# Fitting a nanobody to an anti-sigma factor antagonist

A surface that mixes greasy side chains, charges and exposed backbone poses a chemical problem: a binder must cover the nonpolar parts while replacing the hydrogen bonds that polar groups give up with water. The site considered here, on an anti-sigma factor antagonist from Flavobacteriales, is such a surface. All structures and binding outcomes below come from computation, and none has been measured.

Target sequence: MSIEYTKQIENDIAVIKLVGKIIENQDGDGLLDEVDECTANGTNNFILNLKRLDYINSSGLNTFISILTKSRNAGGDTILCGINEKVSKLFLITKLNTLFTIVDNEQDAQNIFSKKLNI

Starting nanobody: QVQLVESGGGSVQAGGSLRLSCAASGTTFSIKQFGWFRQAPGKEREGVAALLVESGYTYYADSVKGRFTVSLDNAKNTVYLQMNSLKPEDTALYYCAASVNGIWIGVRYGNLDYWGQGTQVTVSA

Here is the predicted structure of the unmutated complex.
């Protein structure tokens, strides 16, 4: 099974919306291939919108870490938004919040990227 | 090991201005983000403004955008909140907060590492 997502390019940022639950037997290879294609085409900044993500396991967290690494290696960054209470507690317990920039919504993430680009 | 001390709260009439200060001490070079939050009686605490130290980026809640300005004096390790055109609904206990471990902008489910005791702002009609 593959992780369920949609992708849209907005303002030269790849907006990836995750849906449902990331549990055992769901792999991120398709999503990671999509990220590689984005960076190969010059889109290096990513927003992961987790608003419709109800649950995530360690494999899914590793996929998010891989996306972060790929975006930063390409000179960009990855911002998370829309995290719910359950997922936020998991991030705090695992200390993943120390790796990511987390904001409330896509507009906040877009604003952060816009400010960085206009420096 | 960061300590935050707010000052500058008080009472003002609607349309007035106040400037809040938040002095940071301890391992202040590790601070990545400052935030201003507020809590009115009987309401949940909400984020008001944030400042990212490295880039200088600032964020404002929609309810205060255009009226409040956050700034940082690195030499004094002091973050400010300039509050203009104050309204009675701005009445709240205002908190300074800081993060050393990550960036978490916005108010829901976020957890910053250090918090001040708060300073009261009261805006009369």
């Amino acid at each position: 099974m593959s992780i369920e997502y949609t992708k849209q390019i907005e303002n030269d940022i790849a907006v990836i919306k995750l849906v449902g639950k990331i549990i055992e037997n769901q792999d991120g290879d398709g999503l990671l291939d999509e990220v590689d294609e984005c960076t190969a085409n010059g889109t290096n900044n990513f927003i992961l919108n987790l608003k419709r993500l109800d649950y995530i396991n360690s494999s899914g967290l590793n996929t998010f870490i891989s996306i972060l690494t790929k975006s930063r290696n390409a000179g960009g960054d990855t911002i998370l938004c829309g995290i719910n209470e359950k997922v936020s507690k998991l991030f705090l317990i695992t200390k993943l919040n120390t790796l990511f920039t987390i904001v409330d919504n896509e507009q906040d993430a877009q604003n952060i990227f816009s400010k960085k680009l206009n420096i | 090991q960061v300590q935050l001390v707010e000052s500058g709260g008080g009472s003002v009439q609607a349309g007035g201005s106040l400037r809040l200060s938040c002095a940071a001490s301890g391992t202040t070079f590790s601070i990545k983000q400052f935030g201003w939050f507020r809590q009115a009686p009987g309401k949940e605490r909400e984020g008001v403004a944030a400042l990212l130290v490295e880039s200088g980026y600032t964020y404002y809640a929609d309810s205060v955008k255009g009226r409040f300005t956050v700034s940082l004096d690195n030499a004094k390790n002091t973050v400010y909140l300039q509050m203009n055109s104050l309204k009675p609904e701005d009445t709240a206990l205002y908190y300074c907060a800081a993060s050393v471990n990550g960036i978490w902008i916005g108010v829901r489910y976020g957890n910053l590492d250090y918090w001040g005791q708060g300073t009261q702002v009261t805006v009369s009609a």

Numbering runs sequentially along each chain, without an antibody numbering scheme. Substitutions are always in the nanobody, and each mutant is built on, and compared with, the best design so far.

At the start, the nanobody's CDR3 loop pairs backbone to backbone with the target's strand, F100 to V103, and reaches the helical residues beside it. CDR2 meets the target's C-terminal helix at I112.

## CDR3 along the target's strand

The first mutant is W104->Y + R108->E + N111->Q. The nanobody's W104 lies against the target's S88, L92, N97 and I102, while R108 grazes target D104 and N111 grazes target L92. The mutant is predicted to have lower affinity. It has no reliable pose, so its contacts are unknown; a smaller ring and a new acid near target D104 are both plausible costs.

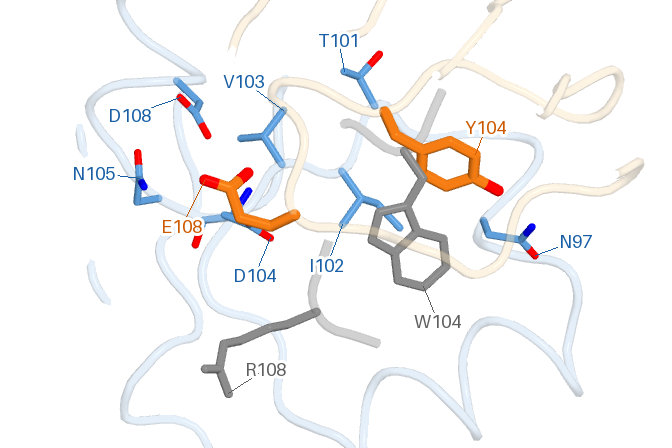
W104->Y and R108->E, laid onto the earlier pose near target N97, I102 and D104, with old side chains gray, new ones orange and target residues blue. In every panel, a dashed line is a polar contact in that particular model; the description keeps to bonds found in a majority of the models.

In N101->G + Y109->H, the asparagine being replaced rests on target T98 and the tyrosine on target N84 and E85. The predicted grip tightens, and both substitutions are carried forward. G101 only brushes T98 and H109 has no steady partner, but the nanobody's G102 gains a backbone hydrogen bond to T98. Glycine's flexibility may let the loop settle closer, though neither substitution is tested alone.

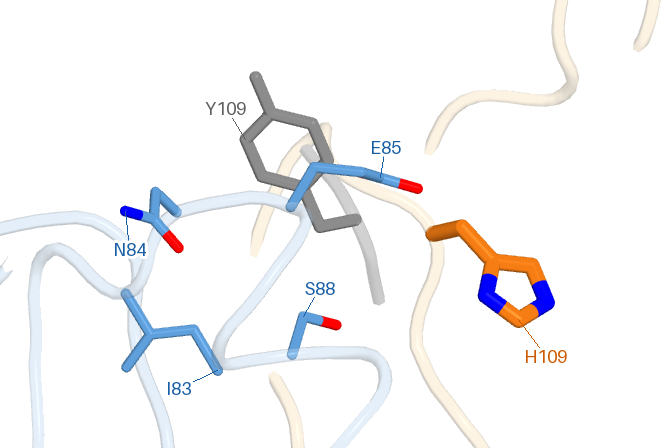
Y109->H beside target I83, N84, E85 and S88.

Next comes I103->R + N111->R. The nanobody's I103 covers target T101 and makes backbone hydrogen bonds to target F100 and I102; its N111 sits on target L92. Compared with the best design so far, this mutant is predicted to bind far worse. No dependable pose emerges. Isoleucine favors strand geometry, and long, charged arginines probably suit one or both of these partly greasy spots poorly.

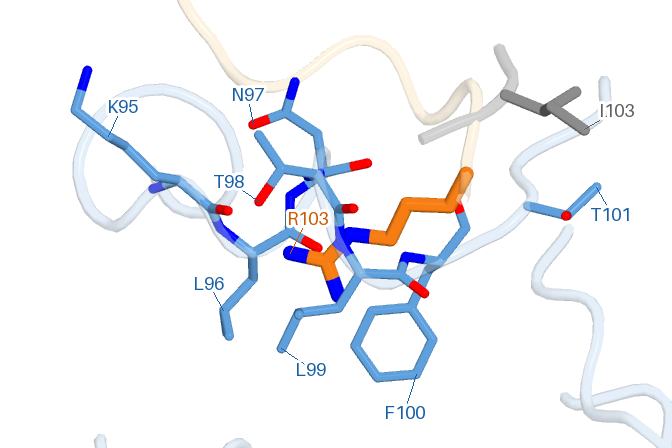
I103->R, laid onto the earlier pose near target T98, F100 and T101.

## CDR2 on the helix, CDR3 beside the strand

G56->W + Y57->S alters CDR2, where G56 skims target K115 and Y57 lies across the target's N111, I112 and K115. The model says this mutant should bind much less tightly, and cannot place it with confidence. Serine probably leaves the helix uncovered, and tryptophan may strain a turn that relies on glycine.

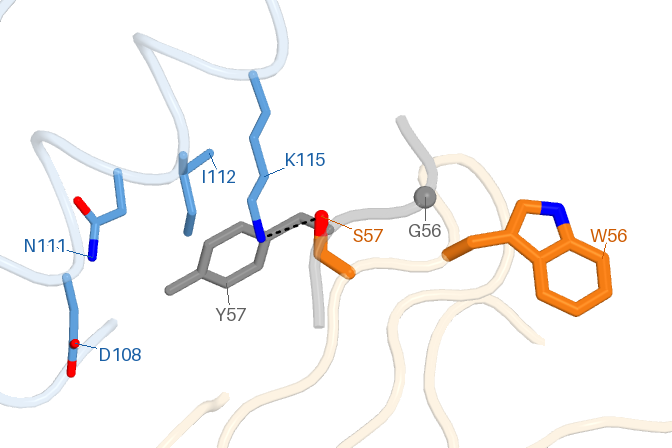
G56->W and Y57->S near target N111, I112 and K115.

W104->Y + V107->S returns to CDR3. W104 now nestles among target I83, S88, L92, N97 and I102, while V107 only grazes target D104. In the prediction, the pair appears strongly detrimental, and the pose is uncertain. Shrinking the well-surrounded tryptophan is the likelier cause, since the valine contributes little contact.

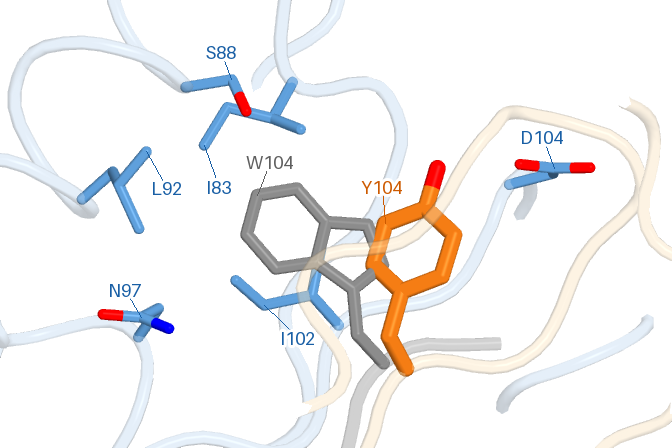
W104->Y among target I83, S88, L92, N97 and I102.

S55->I + I103->F + G106->R spans both loops. S55 brushes target K115 and K116, I103 pairs with the target's strand and covers T101, and G106 skims target D104. Following these substitutions, predicted binding is greatly reduced, with no trustworthy pose. Phenylalanine may fit the strand poorly, or arginine may crowd the loop despite the acidic neighbor.

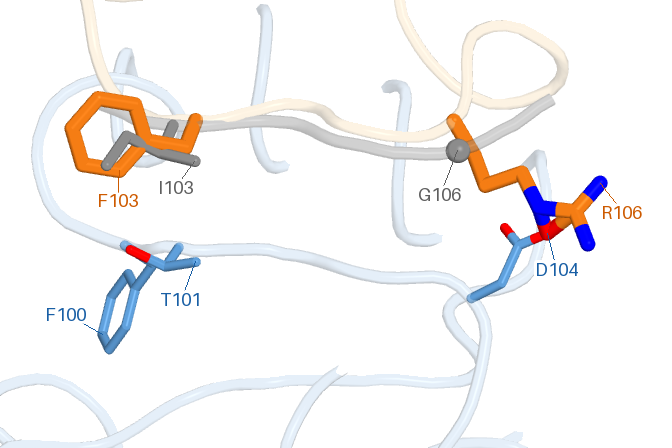
I103->F and G106->R near target F100, T101 and D104.

W104->Y + I105->V changes the tryptophan in the pocket around target L92 and the isoleucine whose backbone bonds to target I102. The model classes this mutant as sharply affinity-lowering and finds no settled pose. Valine keeps the same backbone groups and a liking for strands, so suspicion falls more on the ring change.

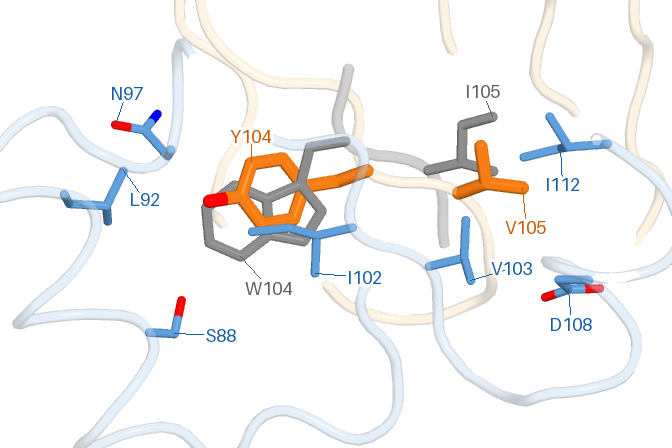
W104->Y and I105->V near target L92, N97, I102 and V103.

W104->M, on its own, replaces the ring that touches target I83, S88, L92, N97 and I102. The predicted grip loosens greatly, and the pose becomes unreliable. Here the loss belongs to one position. Methionine is hydrophobic but slim and flexible, which suggests that this pocket needs a broad, rigid occupant.

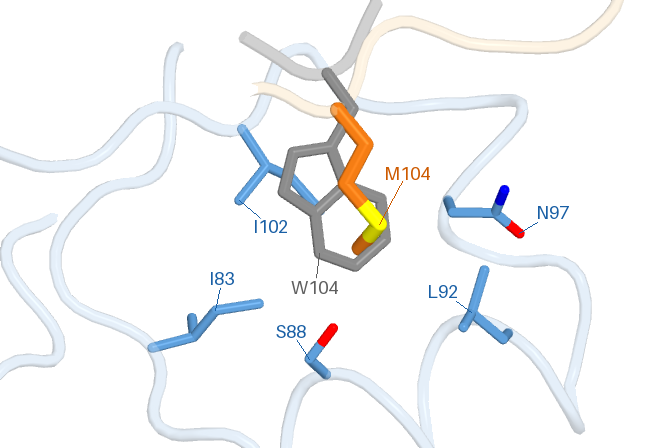
W104->M among target I83, S88, L92, N97 and I102.

Y57->D + G106->S replaces the tyrosine on the target's N111, I112 and K115, and the glycine at the edge of target D104. Next to the best design so far, the mutant binds far worse in the model, with no credible pose. Aspartate could attract target K115, but it cannot cover I112 as a ring does. Losing the glycine may also matter.

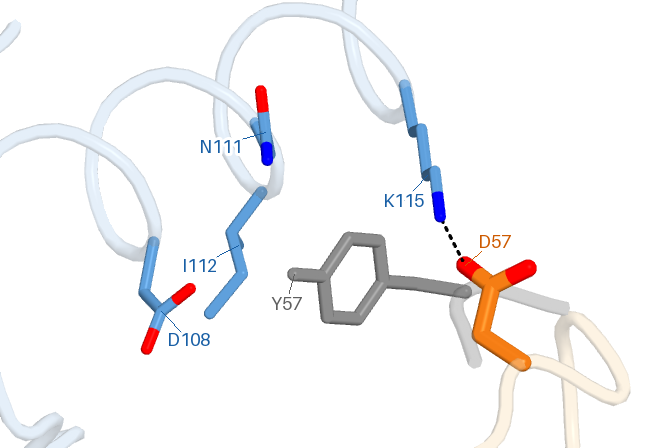
Y57->D near target D108, N111, I112 and K115.

In S55->A + I105->P + G106->Y, the outgoing serine lightly touches target K115 and K116, the isoleucine bonds to the backbone of target I102, and the glycine skims target D104. This mutant is expected to bind much less tightly, and its placement is unresolved. Proline lacks a backbone NH and interrupts strand pairing, making it a natural suspect, along with the bulky tyrosine.

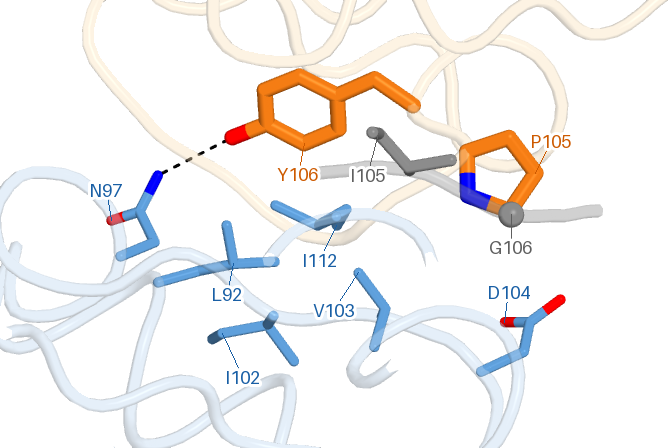
I105->P and G106->Y near target I102, V103 and D104.

L52->N + Y57->E + G102->V replaces the leucine on target I112, the tyrosine on the same helix, and the glycine bonded to target T98. The set appears highly detrimental to predicted binding, leaving no convincing pose. Polar replacements probably strip nonpolar cover from I112, and branched valine may resist a backbone shape that glycine allows.

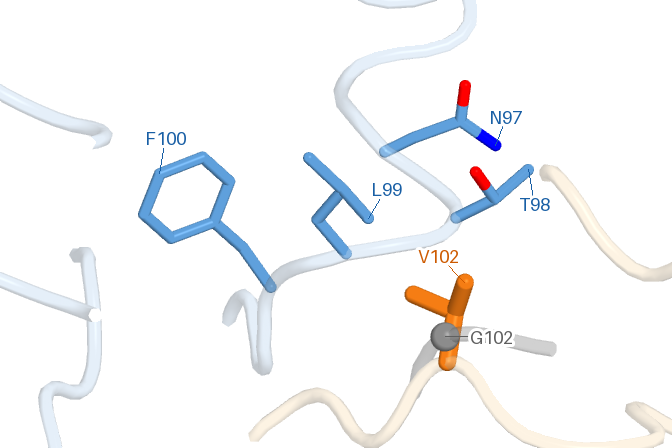
G102->V, laid onto the earlier pose near target N97, T98, L99 and F100.

Y57->E + G102->D puts acids in place of the ring on the target's helix and the glycine bonded to T98. With these substitutions, computed binding falls steeply, again without a reliable pose. Every replacement of Y57 has removed its ring and accompanied a large predicted loss, although always alongside other substitutions.

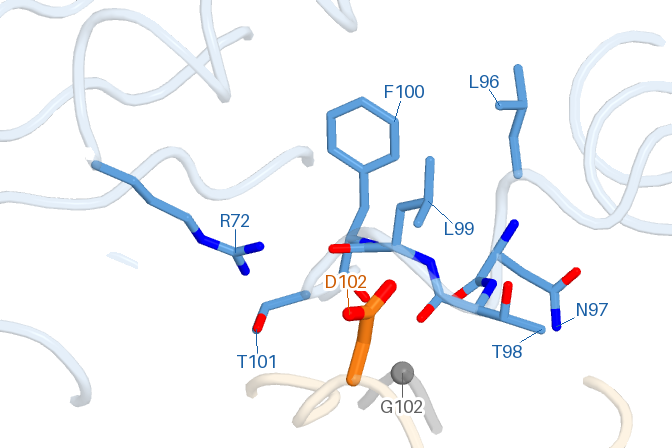
G102->D, laid onto the earlier pose near target N97, T98 and F100.

## The CDR2 rim and the flanks of CDR3

S55->I alone changes a serine that just reaches target K115 and K116. It is predicted to enhance affinity and is carried forward. I55 now rests against both lysines and target I119. Lysine has a long hydrocarbon stem, so a nonpolar neighbor can probably bury surface while leaving the charged tip in water. This also suggests that the earlier loss with S55->I came from I103->F, G106->R or both.

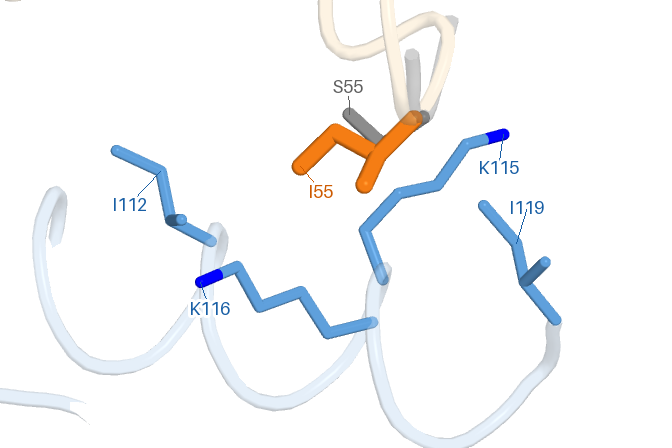
S55->I beside target I112, K115, K116 and I119.

In G101->R + W104->Y + H109->Y, the glycine brushes target T98, the tryptophan fills the pocket, and the histidine grazes target I83, S88 and D104. The modelled grip loosens greatly. R101 lies on T98 but comes close to the like charge of target K95. Y104 hydrogen-bonds to target N97 and keeps I102 but loses I83, S88 and L92, while Y109 meets target I83, I102 and V103. The backbone bonds from G102 to target T98 and from I103 to target F100 disappear. Repulsion, a less well-filled pocket and weaker pairing probably outweigh the new contacts.

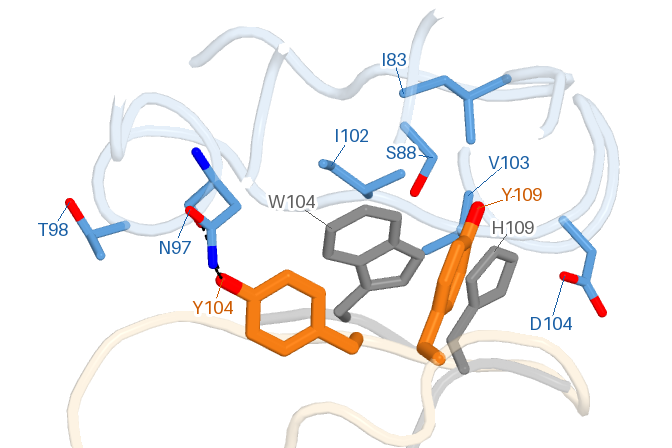
W104->Y and H109->Y near target I83, N97, I102 and V103.

L52->V + G101->Y changes the leucine on target I112 and the glycine beside target T98. Against the best design so far, it is predicted to bind worse. V52 has no steady target contact, and Y101 leans on T98 while G102 loses its backbone bond there. That bond is absent with asparagine, arginine and tyrosine at 101, suggesting that a side chain gets in its way, though the shortened residue 52 may share the blame.

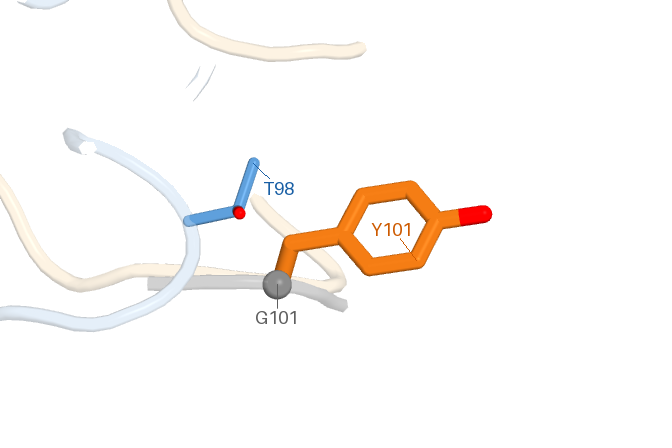
G101->Y beside target T98.

V107->S + N111->W replaces a valine grazing target D104 and an asparagine on target L92. By the prediction, this mutant should bind more tightly, and both substitutions are kept. S107 still only skims D104, W111 lies on L92, and the nanobody's H109 gains contact with target E85. An indole plausibly covers leucine better than an amide does, but the two substitutions are not separated.

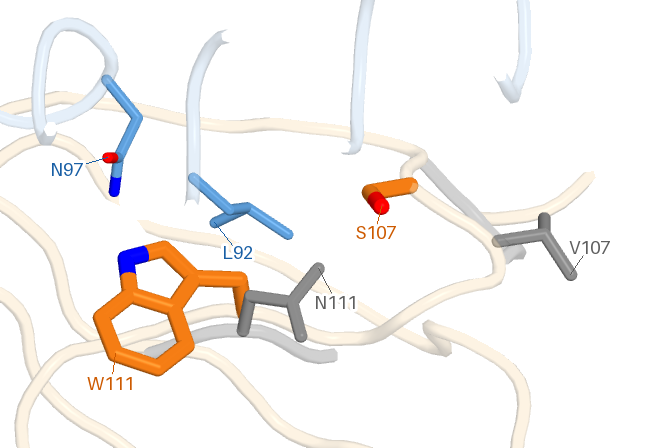
V107->S and N111->W, with target L92 and N97.

In Q33->V + W104->Y + G110->E, neither Q33, in CDR1, nor G110 has a steady target contact, while W104 touches target S88, L92, N97 and I102. The combination appears beneficial to predicted binding and is carried forward.

The interface rearranges. Y104 lies along target I102, V103 and D104, hydrogen-bonding to D104, and W111 takes over the pocket. S107 also bonds to target D104, R108 bonds to the backbone of target I83, E110 rests on target L92, and I105 reaches target I112. The nanobody's L52 loses I112, and the backbone bonds to target T98 and F100 go. Tyrosine at 104 probably works here because a second tryptophan can fill the space it leaves, which no earlier Y104 mutant offered. No substitution is isolated, and the contacts do not explain any role for V33, which has no steady partner.

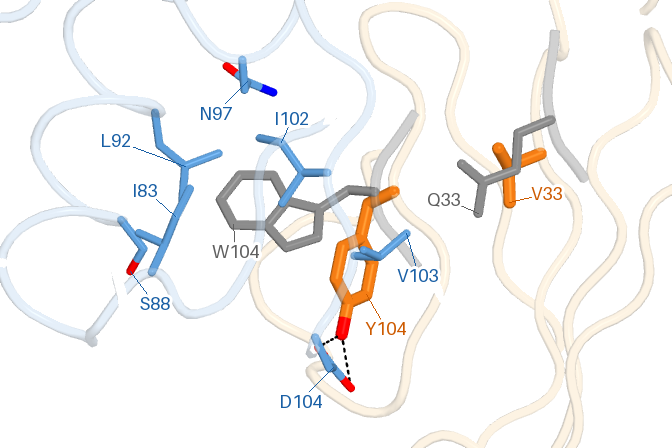
Q33->V and W104->Y, with target L92, N97, I102, V103 and D104.

## The whole interface

That mutant is the best overall, with a confidently modelled interface and far better predicted binding than the start. It carries Q33->V + S55->I + N101->G + W104->Y + V107->S + Y109->H + G110->E + N111->W.

Final nanobody: QVQLVESGGGSVQAGGSLRLSCAASGTTFSIKVFGWFRQAPGKEREGVAALLVEIGYTYYADSVKGRFTVSLDNAKNTVYLQMNSLKPEDTALYYCAASVGGIYIGSRHEWLDYWGQGTQVTVSA

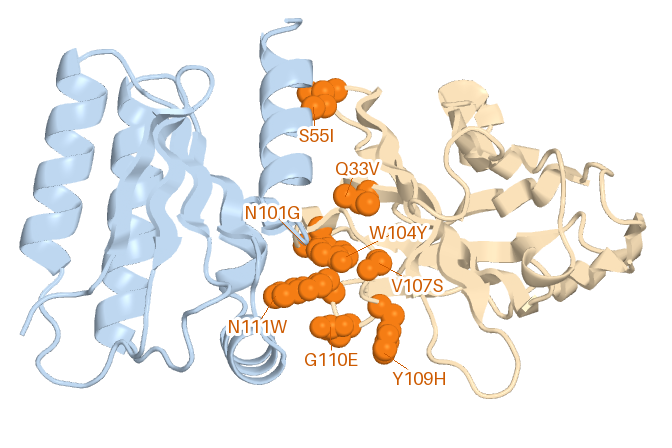
The final complex, with the target pale blue, the nanobody pale orange and side chains that differ from the start as orange spheres.

## What this target wants

The predictions favor a large aromatic side chain in the target's pocket of I83, S88, F91, L92, N97 and I102. Tryptophan serves from nanobody position 104 or 111. They also favor backbone pairing with target I102, supplied by the nanobody's I103 and I105. The bonds to target T98 and F100 can be traded away when other contacts form.

On the target's C-terminal helix, the favored cover is an aromatic ring at nanobody position 57 and a branched nonpolar residue at 55. Target D104 suits hydroxyl donors, as in the final Y104 and S107.

The predictions argue against removing the pocket's tryptophan without a replacement, or making position 57 small or acidic. Less directly, since these changes came in combinations, they discourage proline or charge in the pairing strand, positive charge near target K95, and side chains in place of the nanobody's glycines at 56, 101, 102 and 106.